# Nanobody mutations at a loop surface of RidA

The nanobody described here was modelled against a surface made of loops on the enamine deaminase RidA from Pseudomonadota. Three separate stretches of the chain formed this surface, which mixed hydrophobic, polar and charged side chains.

Target sequence: MRNIMIKRVLIPDILQPVSHYCHAVEANGIIWVSGLVGMNFDGTIPESTKDQFDIAMRDLNTCIEAAGGSSKDVVKVRVFLTNIDDRAIINPKRIEYFGDHKPASTLLEISALVDPRMKVEIEAEAVITK

Starting nanobody sequence: QVQLVESGGGLVQAGGSLRLSCAASGSISTILNSGWYRQAPGKQRELVATITDDGSTNYADSVKGRFTISRDNAKNTVYLQMNSLKPEDTAVYYCRHIVEDNGLLPIYWGQGTQVTVSS

Structure prediction before any mutation:
């Protein structure tokens, strides 16, 4: 009988957690990625939603790879926008990243993120494939 | 304007100990996350340890069991206790705070303190 091993991932060169969480958890081939925002390691936040989403997707990919997966392994995303009209801005970036490996998705508008300059947050779940 | 000032670095023999301190030179609000990073000559900066305001800690695998990060909220000071030091720990050590300030998250860095571990 095997024990399930839990790998907790902290990426040193992206925005560090501001609360009691890590960037990603892997267990039994499943990856859970914490909500990622458009804030750089140095604290800068670009004005545009497009550039913020590029940062969030870069950090998402870093977390997925550090946990042993790749973009084709992502099975669920949740996208949180402070303005629903920004959906049209970020959709081309989602197509570019996921290609033919379309994840299940929830996208919705929320009233605020942790810093009022932030316009987008994304979280994801993945299943590692061989 | 806030500056972070590291102290406690120096020269130590392998197997020895050092305690680094990080103090703020100005008034700062709630520190949400404090971290120690290090950079050896010719290498990329790497994370060593972090601590949140509620005491949650994280450590690089290379230092687990040897280093301890802690904070003294009354003094607004963060420490790194470094035990069982190895030559591979030789680097400039930087502290960094992520602060909550009126709904914003400013990030402050120190200028660094040298740690040299001789064999």
């Amino acid at each position: 009988m095997r024990n399930i091993m839990i790998k907790r991932v902290l990426i040193p060169d992206i925005l560090q957690p501001v609360s009691h969480y890590c960037h990603a958890v892997e267990a039994n081939g499943i990856i859970w990625v914490s909500g990622l925002v458009g804030m750089n390691f140095d604290g800068t936040i670009p004005e545009s939603t497009k550039d913020q989403f590029d940062i969030a997707m870069r950090d998402l990919n870093t977390c997925i790879e550090a946990a042993g997966g790749s973009s084709k392994d992502v099975v669920k995303v949740r996208v949180f926008l402070t303005n629903i009209d920004d959906r049209a801005i970020i959709n081309p970036k989602r197509i570019e990243y996921f290609g033919d490996h379309k994840p299940a998705s929830t996208l919705l508008e929320i009233s605020a993120l942790v810093d009022p300059r932030m316009k987008v947050e994304i979280e994801a779940e993945a299943v590692i494939t061989k | 304007q806030v500056q972070l000032v590291e102290s406690g670095g120096g020269l130590v023999q392998a197997g020895g100990s050092l305690r680094l301190s990080c103090a703020a030179s100005g008034s700062i609000s709630t520190i949400l996350n404090s971290g120690w990073y290090r950079q050896a000559p010719g290498k990329q900066r790497e994370l060593v340890a972090t601590i949140t305001d509620d005491g949650s800690t994280n450590y690089a695998d290379s230092v687990k069991g040897r280093f301890t990060i802690s904070r003294d909220n009354a003094k607004n000071t963060v420490y790194l206790q470094m035990n069982s030091l190895k030559p591979e720990d030789t680097a400039v050590y930087y502290c960094r705070h992520i602060v909550e300030d009126n709904g914003l998250l400013p990030i402050y860095w120190g200028q660094g303190t040298q740690v040299t571990v001789s064999s």

All structures and changes in binding were computed predictions, and none was measured experimentally. Each variant was built from, and compared with, the best design up to that point, called the working design. All mutations were in the nanobody.

## CDR3 and CDR2 side chains

I107L, in CDR3, was predicted to weaken binding and was dropped. Neither the starting design nor this variant could be placed reliably on RidA, so no contact explained the difference between the two isomeric side chains.

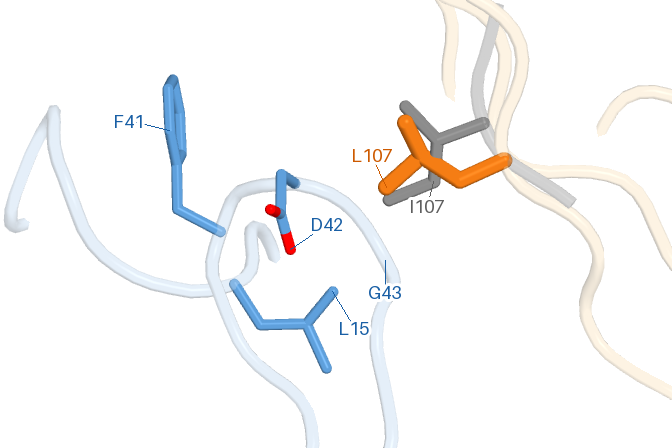
I107L is shown with RidA L15, F41, D42 and G43, with the old side chain in gray, the new one in orange and target residues in blue. Only one of the repeated predictions is pictured each time, with dashes for its possible hydrogen bonds; a bond that most other predictions lack is treated as absent in the text.

I98E, also in CDR3, decreased predicted affinity, and the starting sequence remained the working design. The mutation exchanged a hydrophobic side chain for a carboxylate, but the binding geometry was uncertain with either, leaving the cause unresolved.

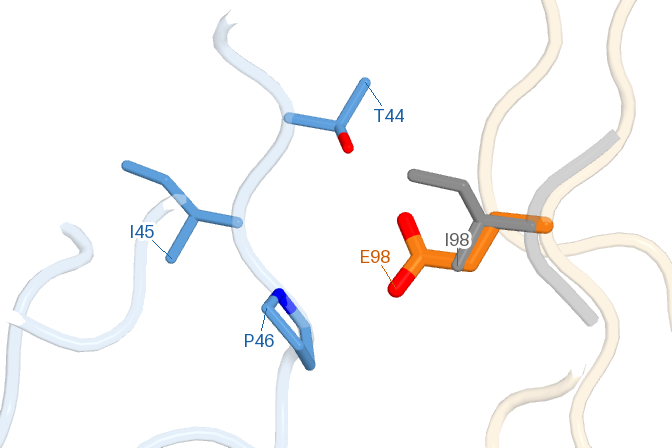
I98E is shown with RidA T44, I45 and P46, with the old binder laid onto the new pose.

With L104Y in CDR3, the modelled interaction got stronger, and this variant became the working design. The nanobody now took up a defined position, with Y104 lying against RidA D115, P116 and R117. An aromatic ring can stack on proline and arginine while its hydroxyl tolerates polar surroundings, which may explain why tyrosine suited this loop.

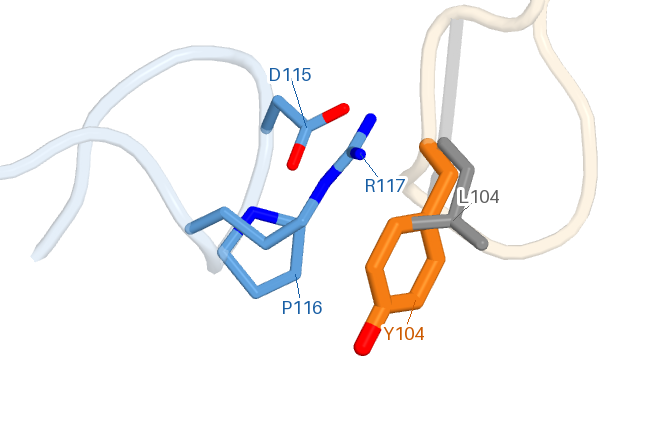
L104Y is shown with RidA D115, P116 and R117.

The CDR2 mutation T52I was predicted to stabilize the complex and was kept. Threonine had only grazed RidA P17 and S19, whereas isoleucine rested against RidA H20. The larger, nonpolar side chain probably covered the histidine ring better.

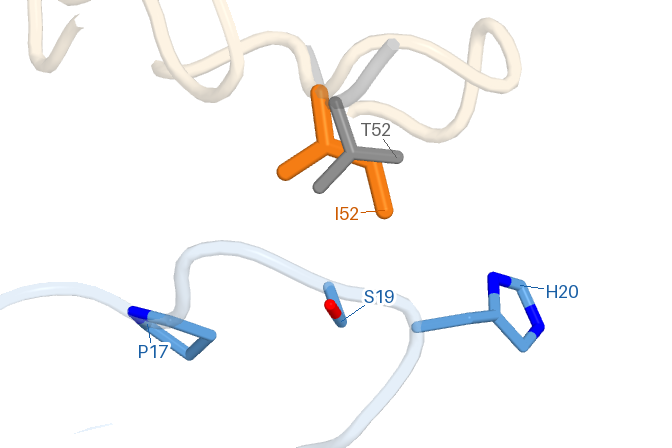
T52I is shown with RidA P17, S19 and H20.

I107V in CDR3 increased predicted affinity and was carried forward. Both side chains sat against RidA D42 and G43, so the gain involved no new partner. Since leucine had been unfavorable here in the starting sequence, a compact, beta-branched residue may have fitted best against the target backbone.

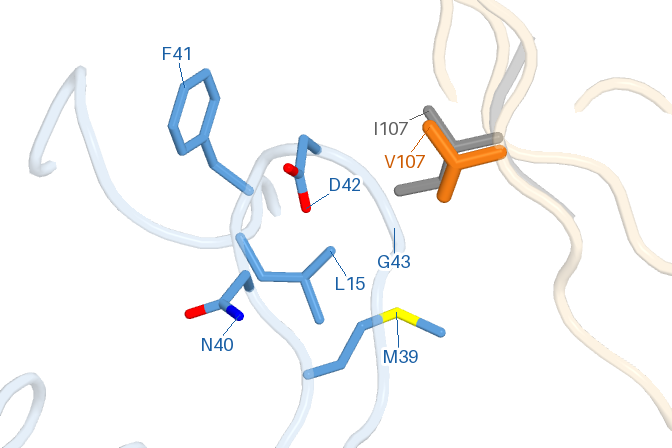
I107V is shown with RidA L15 and M39 through G43.

I98Q in CDR3 was predicted to weaken binding greatly and was not kept. Isoleucine had packed against RidA Q16 and V18, while glutamine made only glancing contact with L15, Q16, V18 and M39. Nanobody R96 gained a hydrogen bond to the backbone of RidA F41, but in this background that apparently did not offset the lost packing.

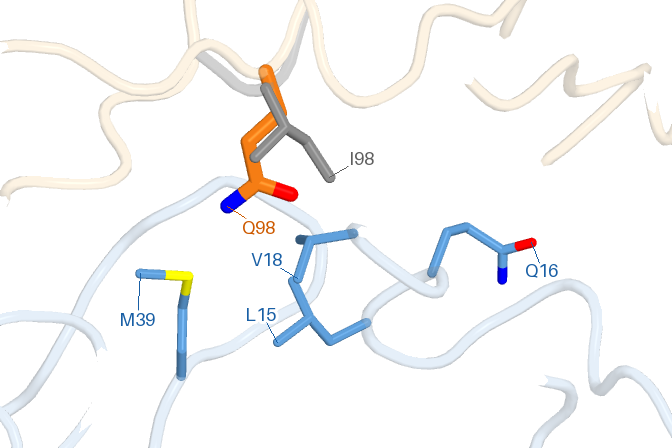
I98Q is shown with RidA L15, Q16, V18 and M39.

## Contacts across the three RidA segments

T50L/D54E/L105N/P106L, spanning CDR2 and CDR3, was predicted to destabilize the complex severely and was discarded. In the working design, D54 had packed against and hydrogen-bonded to RidA H20, and L105 had lain against V114 with a backbone hydrogen bond to D115. Nanobody T50 had only brushed RidA Q16, and P106 had no lasting contact. The variant had no dependable placement. Disruption at positions 54 and 105 was a plausible cause, but no mutation was isolated.

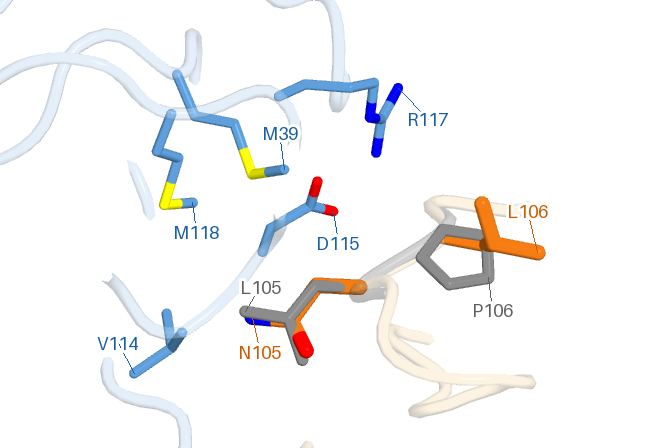
L105N/P106L is shown with RidA M39, V114, D115, R117 and M118, with the variant laid onto the earlier design's pose.

Y104R in CDR3 decreased predicted affinity, so tyrosine stayed. Arginine still reached RidA D115, P116 and R117, but it brought its positive charge close to that of R117. Repulsion, together with loss of the ring, probably outweighed any attraction to D115.

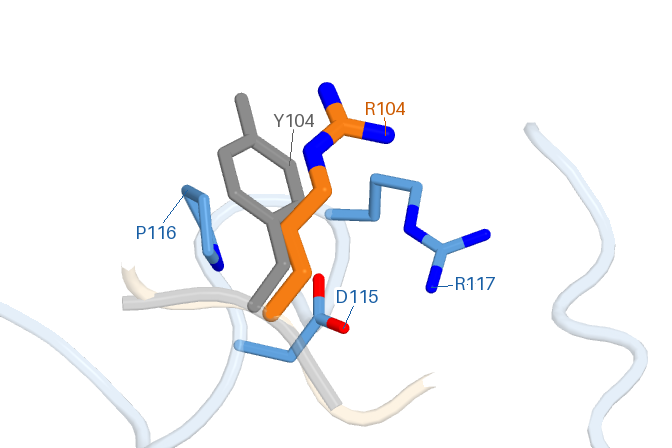
Y104R is shown with RidA D115, P116 and R117.

V107Y in CDR3 made the modelled interaction much weaker, and valine was retained. Tyrosine preserved the contacts with RidA D42 and G43 and added L15 and M39, so broader contact did not mean a better fit. The ring may have crowded the site, consistent with the preference for valine over isoleucine.

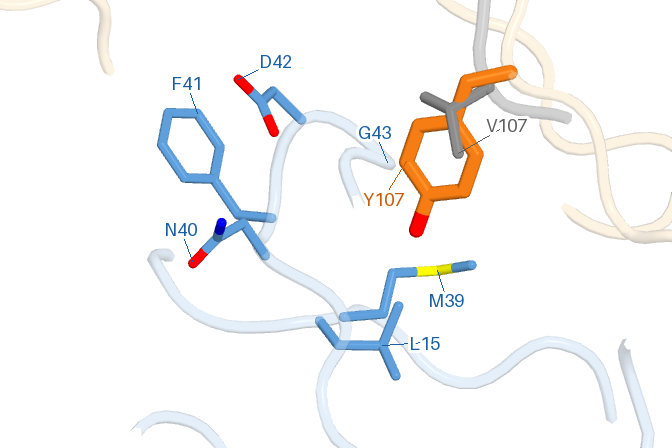
V107Y is shown with RidA L15 and M39 through G43.

S56D/N58Y/Y104R/L105A sharply decreased predicted affinity and was set aside. In CDR2, S56 had hydrogen-bonded to RidA H20 and N58 had rested on L10. In CDR3, Y104 and L105 had together covered RidA V114 through R117. The variant could not be positioned with confidence. Y104R had been unfavorable alone, and shortening L105 likely removed packing, but the share of each mutation was unknown.

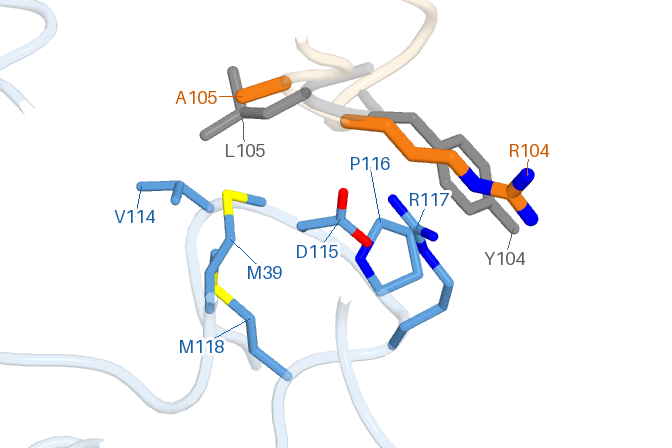
Y104R/L105A is shown with RidA M39 and V114 through M118.

N33L/I52S/R96Q/I98K, which altered all three CDRs, was predicted to weaken binding greatly and was rejected. Beforehand, nanobody N33 in CDR1 had hydrogen-bonded to the backbone of RidA P17. I52 had covered RidA H20, I98 had met RidA Q16 and V18, and R96 had lightly touched that same glutamine. No reliable arrangement emerged for the variant. A leucine side chain cannot replace the hydrogen bond, and serine and lysine make two hydrophobic contact points polar, so several losses may have combined.

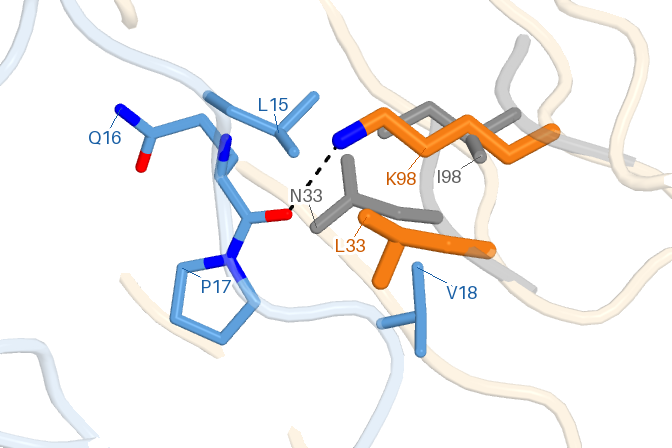
I98K/N33L is shown with RidA L15, Q16, P17 and V18.

With N33T/S56Q/G103Q/Y104I, again across all three CDRs, the modelled interaction got far weaker, and the working design was unchanged. The mutations altered the reach of the side chains that had hydrogen-bonded to RidA P17 and H20, and removed the ring beside P116. They also enlarged a glycine that had skimmed RidA V114 through P116. Any of these could have mattered, as the variant's binding geometry was undefined.

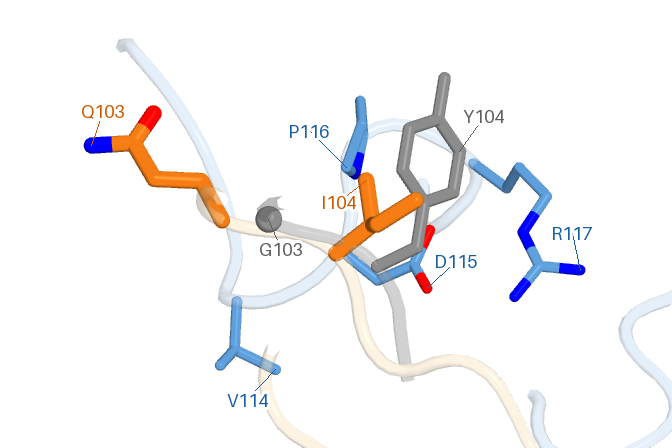
Y104I/G103Q is shown with RidA V114, D115, P116 and R117.

## The interface rim and neighboring positions

P106D in CDR3 was predicted to strengthen binding and entered the working design. Proline had made no persistent contact, and aspartate only lightly touched RidA M39 and R117. Its neighbor L105, however, gained packing with RidA M39 and a backbone hydrogen bond to R117, while Y104 lost its packing with RidA D115. Removing proline may have let the loop settle differently, and the negative charge may have complemented R117.

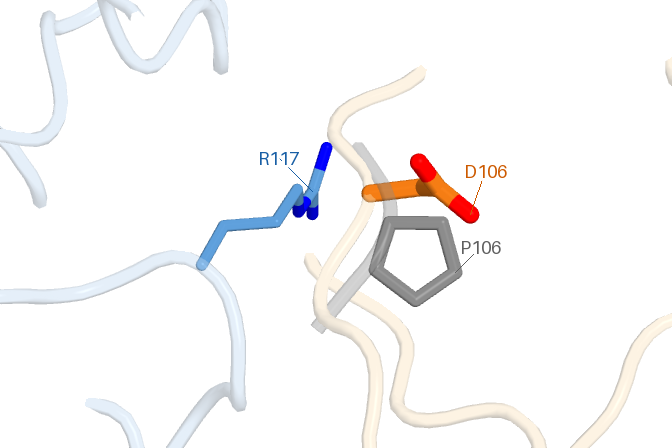
P106D is shown with RidA R117.

E100M in CDR3 left predicted affinity essentially unchanged and was not adopted. Glutamate had no consistent partner, and methionine only grazed RidA V114, suggesting a peripheral position.

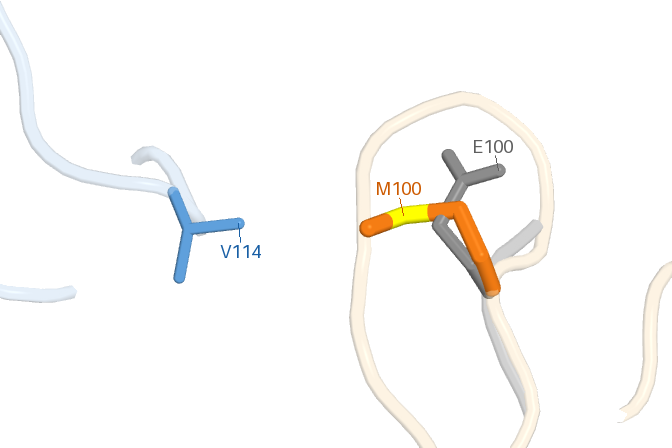
E100M is shown with RidA V114.

N58P/I98D/G103M/Y104W, in CDR2 and CDR3, was predicted to destabilize the complex greatly and was dropped. The original residues had contacted all along the site: N58 at RidA L10, I98 at Q16 and V18, G103 faintly at V114 through P116, and Y104 at P116 and R117. The variant lacked a trustworthy placement. A carboxylate at position 98 had been unfavorable before, but backbone restriction or added bulk at the other sites could also have contributed.

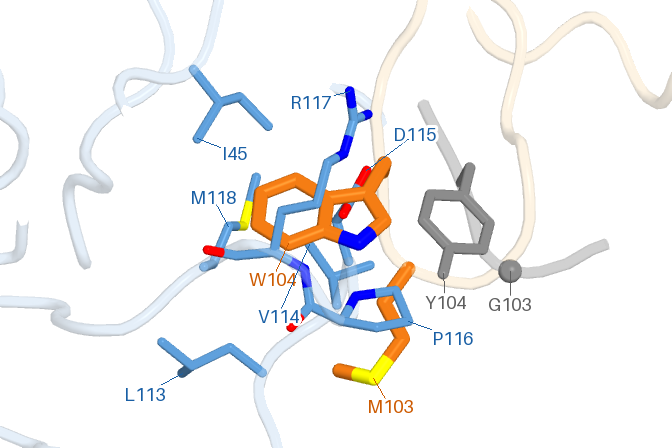
Y104W/G103M is shown with RidA I45 and L113 through M118, with the variant laid onto the earlier design's pose.

T30R/D53E/I98Q/E100M increased predicted affinity and was kept. Positions 30 in CDR1 and 53 in CDR2 had no sustained target contact before or after, and M100 again just brushed RidA V114. Where I98 had packed against RidA Q16 and V18, Q98 lay against L15 and Q16 and hydrogen-bonded to the Q16 backbone. Nanobody I52 gained packing with RidA S19, and R96 both packed against RidA F41 and hydrogen-bonded to its backbone.

I98Q alone had been strongly unfavorable, and E100M alone neutral. The accompanying mutations, or the P106D acquired in between, may have allowed glutamine to satisfy its polar group, but the gain could not be assigned to any one mutation.

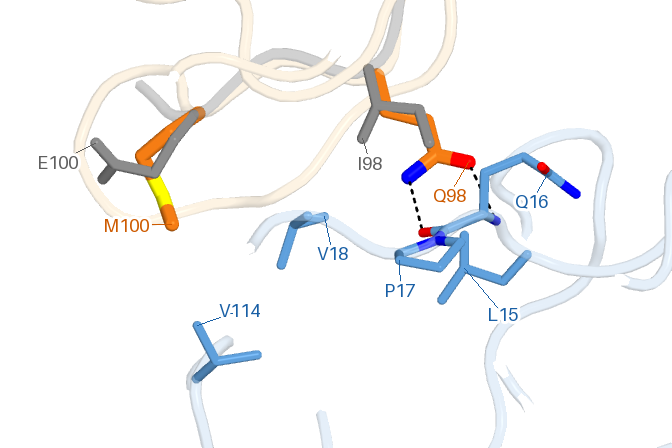
I98Q/E100M is shown with RidA L15, Q16, P17, V18 and V114.

## The whole interface

The best design carried T30R/T52I/D53E/I98Q/E100M/L104Y/P106D/I107V. Its predicted binding was far stronger than that of the starting nanobody, and its interface was modelled with confidence.

Final nanobody sequence: QVQLVESGGGLVQAGGSLRLSCAASGSISRILNSGWYRQAPGKQRELVATIIEDGSTNYADSVKGRFTISRDNAKNTVYLQMNSLKPEDTAVYYCRHQVMDNGYLDVYWGQGTQVTVSS

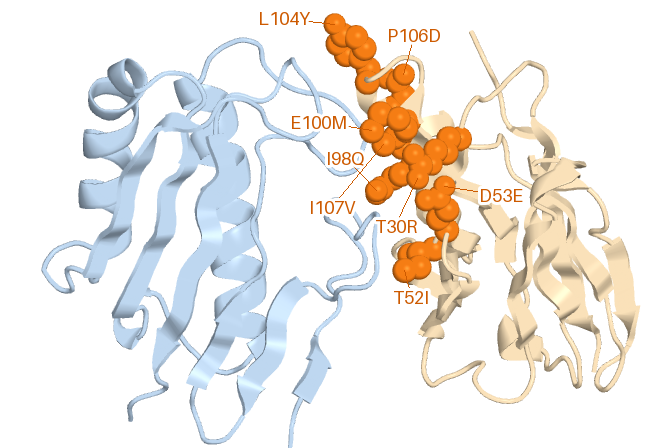
The final complex is shown with RidA in pale blue, the nanobody in pale orange and the side chains that differ from the start as orange spheres.

The predictions favored a CDR3 that bridged all three RidA segments. Single mutations supported tyrosine at 104 against RidA P116 and R117, a small branched residue at 107 against D42 and G43, and aspartate over proline at 106. Nanobody L105 packed against RidA M39 and D115 and made backbone hydrogen bonds to D115 and R117. Position 98 depended on context, favoring isoleucine in one background and accepting glutamine where it hydrogen-bonded to RidA Q16.

Around RidA H20, the predictions favored a hydrophobic residue at 52, alongside the hydrogen-bonding D54 and S56. Nanobody N33 bonded to the RidA P17 backbone, while L32, L47 and N58 covered RidA V18, P12 and L10, respectively. The framework aromatics Y37 and W109 joined R96 around RidA F41. Apart from position 52, none of these was mutated alone, so their individual importance remained inferred.

The predictions disfavored a bulky ring at 107, a positive charge at 104 next to RidA R117, and an acidic residue at 98. They also went strongly against every combination that replaced N33, D54, S56, N58 or L105.